# Side-chain swaps in an antibody Fv against a Bacteroidota helix-turn-helix protein

The target was a helix-turn-helix protein from Bacteroidota.

Target sequence: MTEENTFLYSIGRNIAKLRRKKGLSQLDVCAEIKMEKPNLSSIENGRQNVTSLTLLKIAKAIGVEVKEFFEI

Starting Fv, numbered sequentially along each chain: VH: QVQLVQSGAEVKKPGSSVKVSCKASGGTFDDDNVHWVRQAPGQGLEWMGEIIFSNLATDYNQRFKGRVTITADESTSTAYMELSSLRSEDTAVYYCARENPTTPGSLLDIWGQGTLVTVSS VL: DIVMTQTPLSLSVTPGQPASISCRSSQSLVLYGGVIPLHWYLQKPGQSPQLLIYEVSNRFSGVPDRFSGSGSGTDFTLKISRVEAEDVGVYYCMQSLLGRLTFGQGTKLEIK

All structures and binding outcomes below were predicted by computation, and none was measured.

## Round 1: heavy T102->Y

Relative to the starting design, heavy T102->Y was predicted to disfavor complex formation. In CDR-H3, the threonine had only grazed target K17 and R20. The tyrosine variant could not be placed reliably on the target, so its contacts offered no explanation. The starting design remained the template, the best design so far and the base for the next swap.

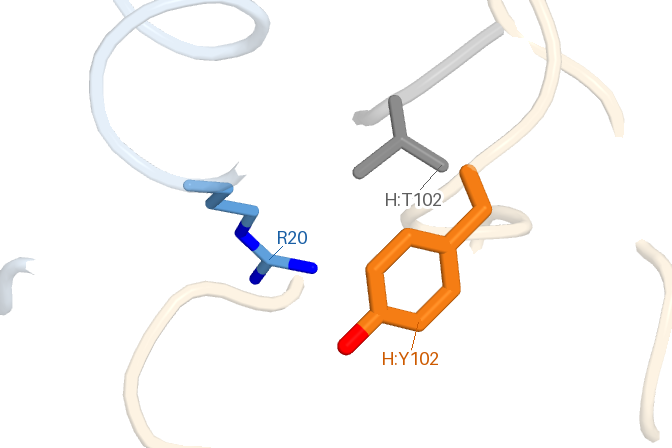
Heavy T102->Y near target R20, with the variant laid onto the earlier design's pose, the old side chain gray, the new one orange and the target blue. The close-ups each come from a single predicted structure, whose polar contacts are dashed; the text follows the consensus of the predictions, so the two can differ.

## Round 2: heavy N100->F

Carrying heavy N100->F, the binder was predicted to bind more readily. The CDR-H3 asparagine had made no lasting contact with the target, whereas the phenylalanine brushed target R20. An aromatic ring can lie favorably against arginine, although so light a contact explained the gain only in part. This variant became the template.

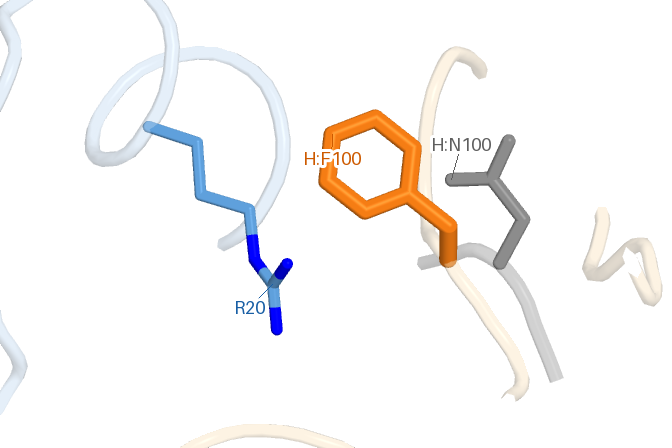
Heavy N100->F beside target R20.

## Round 3: heavy P104->V

With heavy P104->V, the binder was expected to bind about as tightly as before. The CDR-H3 proline had rested against target S10, while the valine made only glancing contact with target Y9, S10 and I72. Light I2 and L97 also lost their packing against target M1. The template kept its proline.

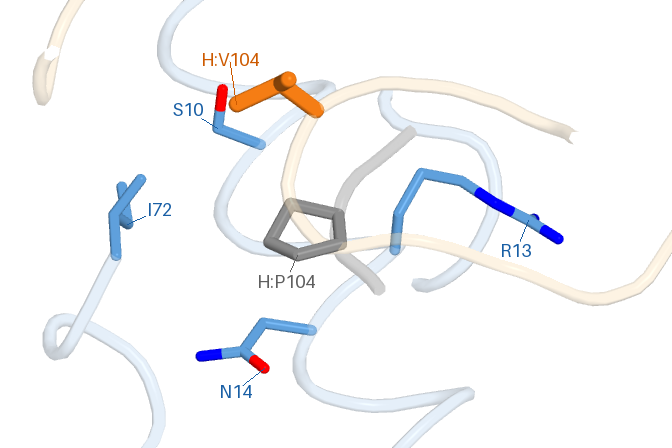
Heavy P104->V with target S10, R13, N14 and I72.

## Round 4: light Y32->F

Light Y32->F made little difference to predicted binding. In CDR-L1, the tyrosine had packed against target F7. Phenylalanine kept that contact, reached target F70 and formed a backbone hydrogen bond with target S10. The hydroxyl thus appeared dispensable at this aromatic patch, but the swap was not carried forward.

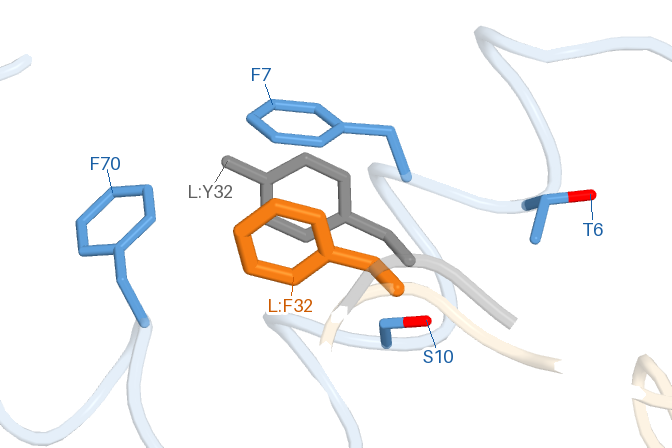
Light Y32->F with target T6, F7, S10 and F70.

## Round 5: heavy N33->S

When the binder underwent heavy N33->S, its complex was predicted to form far less readily. The CDR-H1 asparagine had hydrogen-bonded to target N45. Serine is also polar but may have been too short to span that gap, an idea left unconfirmed because the variant had no dependable modelled placement. The asparagine stayed.

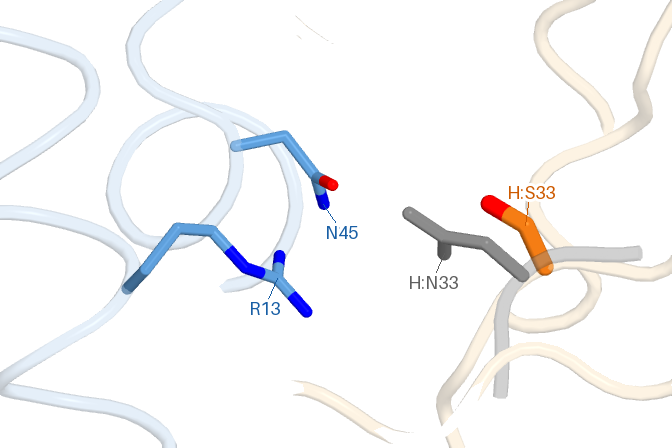
Heavy N33->S near target R13 and N45.

## Round 6: heavy G105->S + heavy S106->A + heavy L107->V + light Y32->F

Relative to the template, heavy G105->S + heavy S106->A + heavy L107->V + light Y32->F was predicted to favor complex formation. In CDR-H3, heavy S105 made a backbone hydrogen bond with target R13, where glycine had had no stable contact. Heavy S106 had hydrogen-bonded to target Y9, and the alanine held the same partner through the backbone. Heavy position 107 had no consistent target contact before or after.

Light Y32 had packed against target F7, and its replacement covered target F7, S10, I11 and I72. Elsewhere, target R20 gained a salt bridge with heavy D31 and a backbone hydrogen bond with heavy P101. Heavy D31 also came near the like charge of target E44 and lost its bond to the backbone of target Q26, while light G99 lost a backbone bond with target Y9.

All four swaps entered the template. Light Y32->F had been neutral alone, so the gain presumably needed one or more of the heavy swaps, but none could be singled out.

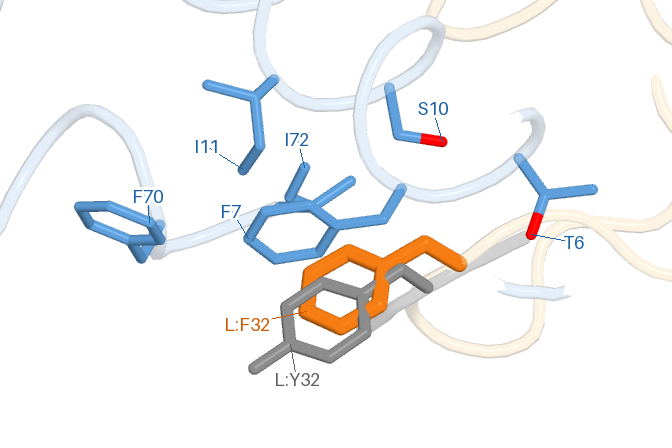
Light Y32->F among target T6, F7, S10, I11, F70 and I72.

## Round 7: heavy T102->F

Bearing heavy T102->F, the binder was predicted to bind much as before. The threonine had skimmed target K17 and R20, and the ring settled against target R20 and K21. Meanwhile, target I72 exchanged its contact with light F32 for one with light V35. Packing against these basic side chains brought no evident net benefit, and the threonine was retained.

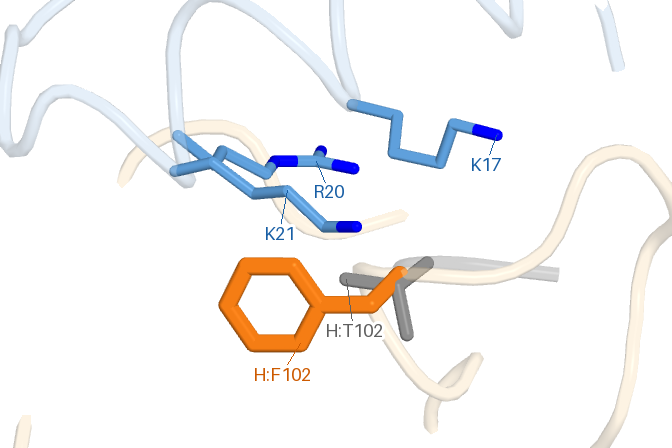
Heavy T102->F beside target K17, R20 and K21.

## Round 8: light L98->F

With light L98->F, the binder was expected to bind far less tightly. The CDR-L3 leucine had nestled against target M1, N5, T6 and Y9, near the N terminus. No trustworthy arrangement of the complex emerged for the variant. A larger, rigid ring may have fitted this surface less well than a branched aliphatic chain, and the template was unchanged.

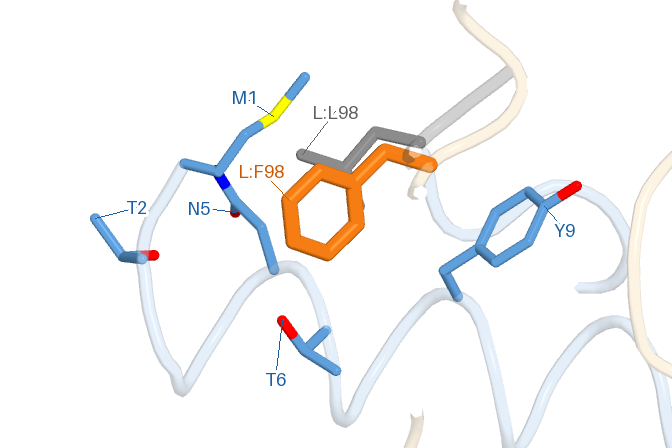
Light L98->F with target M1, T2, N5, T6 and Y9.

## Round 9: heavy P104->V

Heavy P104->V made predicted binding stronger. The valine preserved the proline's backbone hydrogen bond with target R13 and added packing against target S10 and R13. Light G99 also regained its backbone bond with target Y9.

The same swap had been neutral in round 3. Heavy positions 105 to 107 and light position 32 had since changed, which may have positioned the valine to pack more closely. It was adopted into the template.

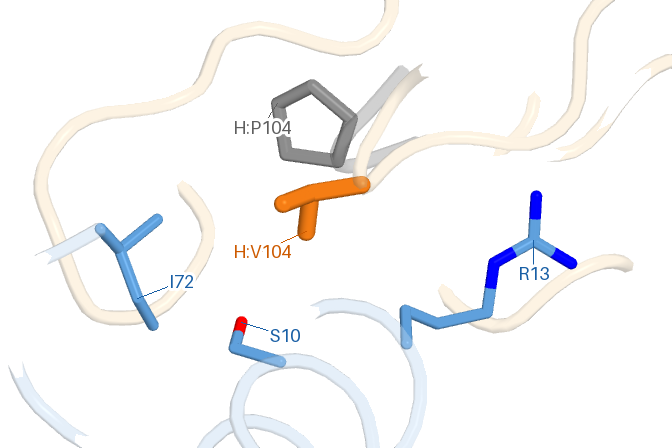
Heavy P104->V with target S10, R13 and I72.

## Round 10: heavy I52->R

Once the binder underwent heavy I52->R, its complex was expected to form less readily. Both side chains packed against target N45 from CDR-H2, but the arginine brought a positive charge close to target R47. The salt bridges from heavy E50 to target R47 and from heavy D30 to target K37 disappeared. Charge repulsion was a likely cause, and the isoleucine was kept.

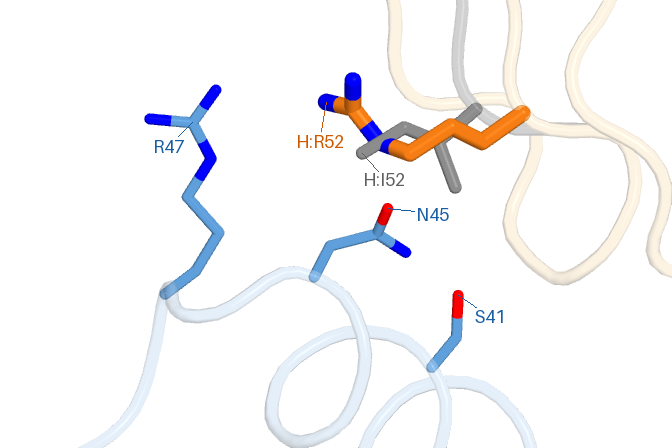
Heavy I52->R near target S41, N45 and R47.

## Round 11: heavy E99->Q

Relative to the template, heavy E99->Q was computed to disfavor complex formation. The CDR-H3 glutamate had formed a salt bridge with target R13, whereas glutamine only grazed target Y9 and R13. Backbone hydrogen bonds were lost from heavy D31 and P101 to target R20 and from heavy V104 to target R13, although heavy D32 gained a salt bridge with target R20. Because glutamine is nearly the size of glutamate, the result pointed to the missing charge. The swap was dropped.

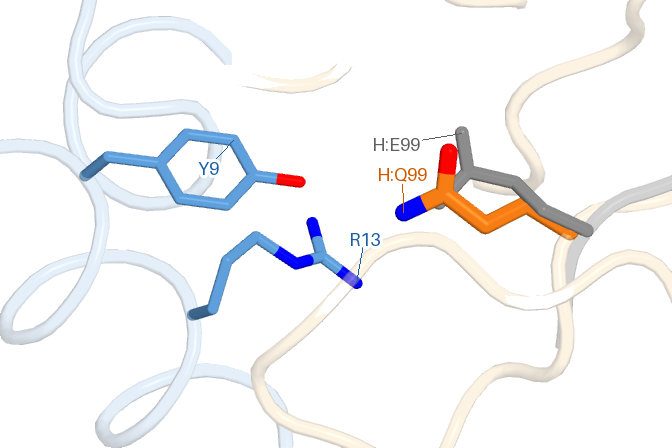
Heavy E99->Q beside target Y9 and R13.

## Round 12: light F32->N

Carrying light F32->N, the binder was predicted to bind less readily. Asparagine kept the contact with target F7 and the backbone hydrogen bond with target S10, but gave up the ring's packing against target S10, I11 and I72. Heavy V104 also stopped packing against target S10. A small polar residue probably covered this largely hydrophobic patch too poorly, and the phenylalanine remained.

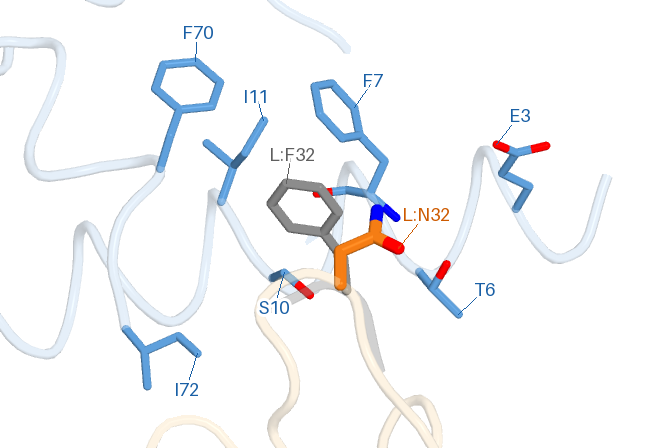
Light F32->N among target residues including F7, S10, I11, F70 and I72.

## Round 13: heavy N55->F + heavy P101->E + heavy V104->Y + light G33->F

With heavy N55->F + heavy P101->E + heavy V104->Y + light G33->F, the binder was expected to bind about as tightly as the template. In CDR-H2, heavy F55 added target S42 to the asparagine's contacts with target P38 and S41. Heavy E101 kept the backbone hydrogen bond with target R20 but lost the proline's packing there. Heavy Y104 lay against target N14, K17 and I72, giving up the valine's hold on target S10 and R13. In CDR-L1, light F33 covered target S10, I11 and F70, where glycine had merely brushed target I72.

Elsewhere, heavy T102 gained a backbone bond with target K17, and light F32 traded packing against target S10 for target E3 and T6. The salt bridge from heavy E50 to target R47 was lost, as was the backbone bond between heavy D31 and target R20. Gains and losses may have cancelled, but the individual effects could not be separated. None of these swaps was kept.

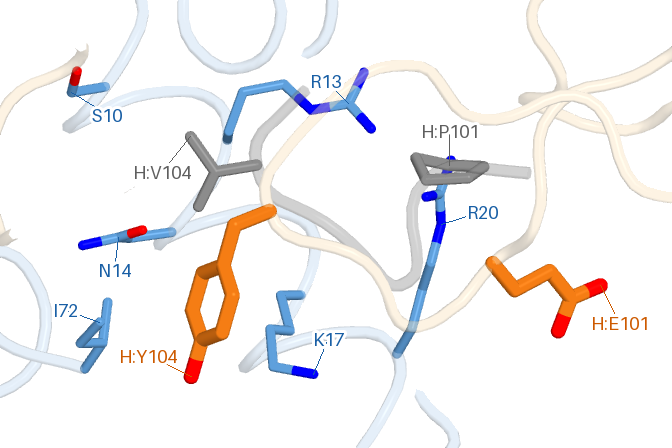
Heavy V104->Y + heavy P101->E with target S10, R13, N14, K17, R20 and I72.

## Round 14: heavy E99->D

Heavy E99->D strengthened predicted binding. The shorter acid retained the salt bridge with target R13, while target R20 gained a salt bridge with heavy D32 and packing from heavy F100. Heavy D31 and P101 lost their backbone bonds with target R20, and heavy V104 no longer packed against target R13.

Several of these shifts had also accompanied glutamine, so they were unlikely to explain the gain alone. Keeping the charge on a shorter side chain may have let the loop sit more favorably. This variant became the template.

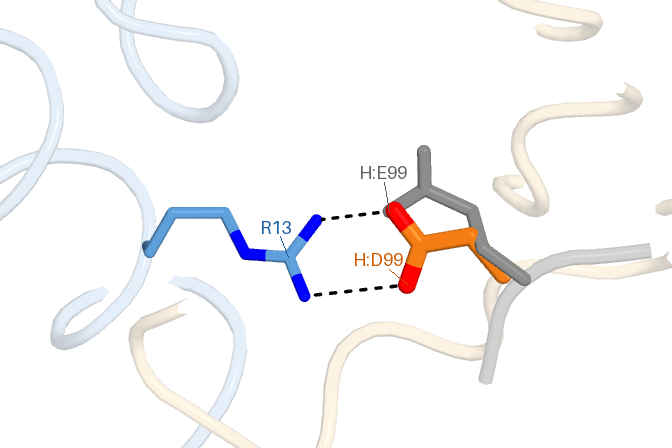
Heavy E99->D beside target R13.

## Round 15: light L98->F

When the updated template underwent light L98->F, its complex was predicted to form less readily. The ring touched target M1 and T6 but lost the leucine's contacts with target N5 and Y9. New packing between heavy I52 and target R47, and a backbone bond between heavy A106 and target Y9, evidently did not compensate. Together with round 8, this suggested that the site suited leucine's shape, and leucine stayed.

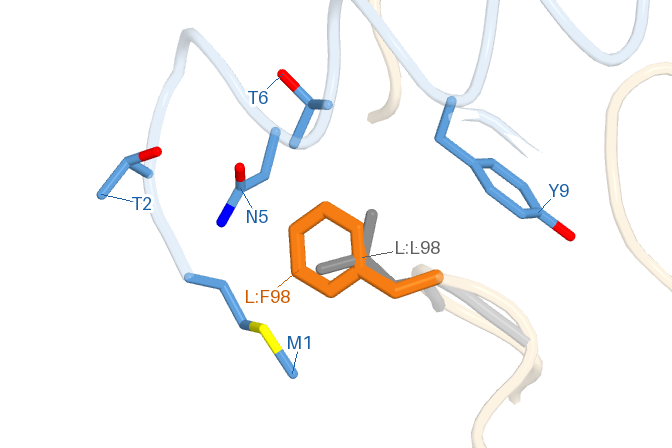
Light L98->F near target M1, T2, N5, T6 and Y9.

## Round 16: heavy S105->V

Relative to the template, heavy S105->V was predicted to disfavor complex formation. Both residues made a backbone hydrogen bond with target R13, so the direct contact did not explain the difference. The neighboring heavy V104, however, lost its packing against target S10 and its backbone bond with target R13, and leaned against target R13 and N14 instead. A beta-branched side chain may have distorted this stretch of the loop. The serine was retained.

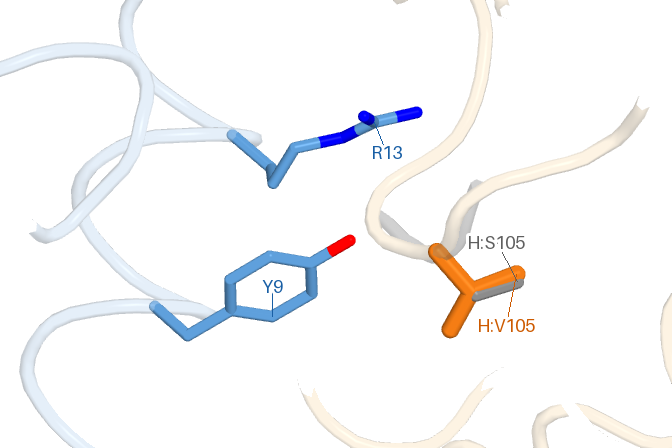
Heavy S105->V with target Y9 and R13.

## Round 17: heavy P101->F

Bearing heavy P101->F, the binder was expected to bind about as before. The proline had packed against target R20, and the ring extended that footprint to target R13, A16 and N45. Heavy D31 exchanged its salt bridge with target R20 for one with target K37, gained backbone-mediated bonds with target R20 and Q26, and escaped the like charge of target E44. The broader contact gave no clear predicted advantage, and the template kept proline.

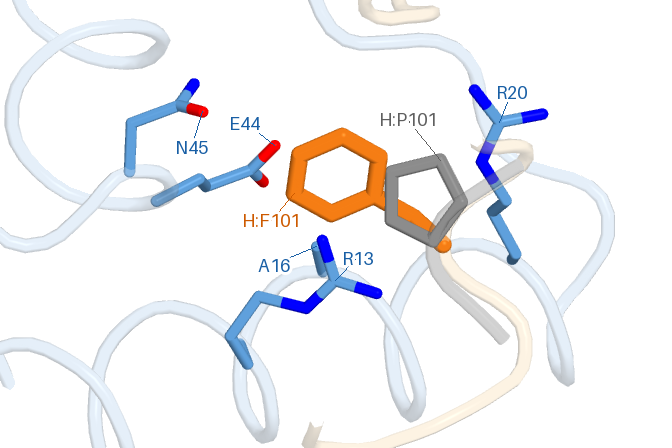
Heavy P101->F among target R13, A16, R20, E44 and N45.

## Round 18: heavy D99->R

Heavy D99->R made predicted binding far weaker. The arginine hydrogen-bonded to target Y9 and packed against target R13, but it replaced a salt bridge with a close pair of positive charges. Also lost were the salt bridge from heavy D30 to target K37, the packing of heavy F100 against target R20 and the backbone bond from heavy T103 to target R13. Charge offered the simplest reading of this position, since both acids fared well, the neutral amide worse and the base far worse. The aspartate stayed.

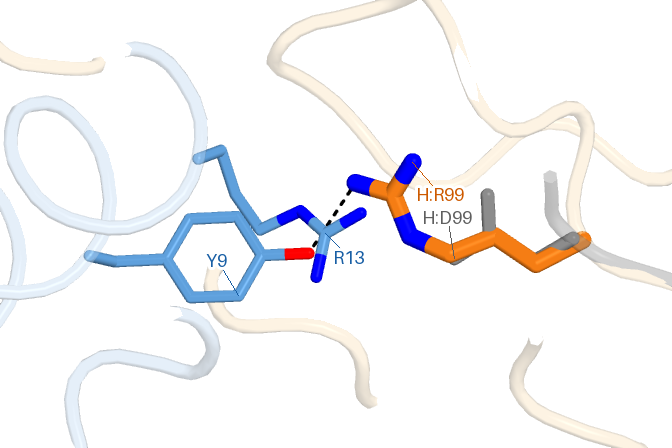
Heavy D99->R beside target Y9 and R13.

## The final design

The best design was the template produced in round 14. It differed from the start by heavy E99->D + heavy N100->F + heavy P104->V + heavy G105->S + heavy S106->A + heavy L107->V + light Y32->F. It was predicted to bind far better than the starting Fv, with moderate confidence in the modelled interface.

Final sequence: VH: QVQLVQSGAEVKKPGSSVKVSCKASGGTFDDDNVHWVRQAPGQGLEWMGEIIFSNLATDYNQRFKGRVTITADESTSTAYMELSSLRSEDTAVYYCARDFPTTVSAVLDIWGQGTLVTVSS VL: DIVMTQTPLSLSVTPGQPASISCRSSQSLVLFGGVIPLHWYLQKPGQSPQLLIYEVSNRFSGVPDRFSGSGSGTDFTLKISRVEAEDVGVYYCMQSLLGRLTFGQGTKLEIK

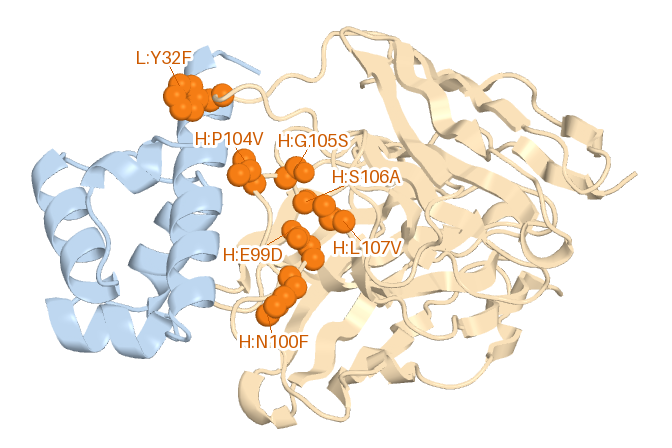
The whole final complex, with the target pale blue, the binder pale orange and the side chains that differ from the start as orange spheres.

## What the predictions favored against this target

The predictions favored acidic side chains opposite the target's basic residues. Heavy D30 paired with target K37, heavy D31 with target R19 and R20, heavy D32 with target R20, and heavy E50 with target R47. Among the acids, only heavy position 99, facing target R13, was varied, and aspartate did best there. Neutral polar contacts supported these pairs: heavy N33 bonded to target N45 and did not tolerate serine, while heavy S54 and N55 bonded to target S41.

The target's N-terminal region was best matched by nonpolar side chains of suitable shape. These were an aromatic ring at light 32, against target F7, I11 and I72, and leucine at light 98, against target M1, N5, T6 and Y9. In CDR-H3, the predictions favored phenylalanine at heavy 100 beside target R20, with backbone hydrogen bonds from heavy 103 to 105 to target R13. Serine suited heavy 105 better than valine, and valine at heavy 104 helped only after its surroundings had changed.

The swaps to avoid were those that put positive charge near target R13 or R47, neutralized heavy 99, shortened heavy 33, made light 32 small and polar, or placed phenylalanine at light 98. Added aromatic bulk at heavy 101 or 102 was neutral at best, even when it touched more of the target.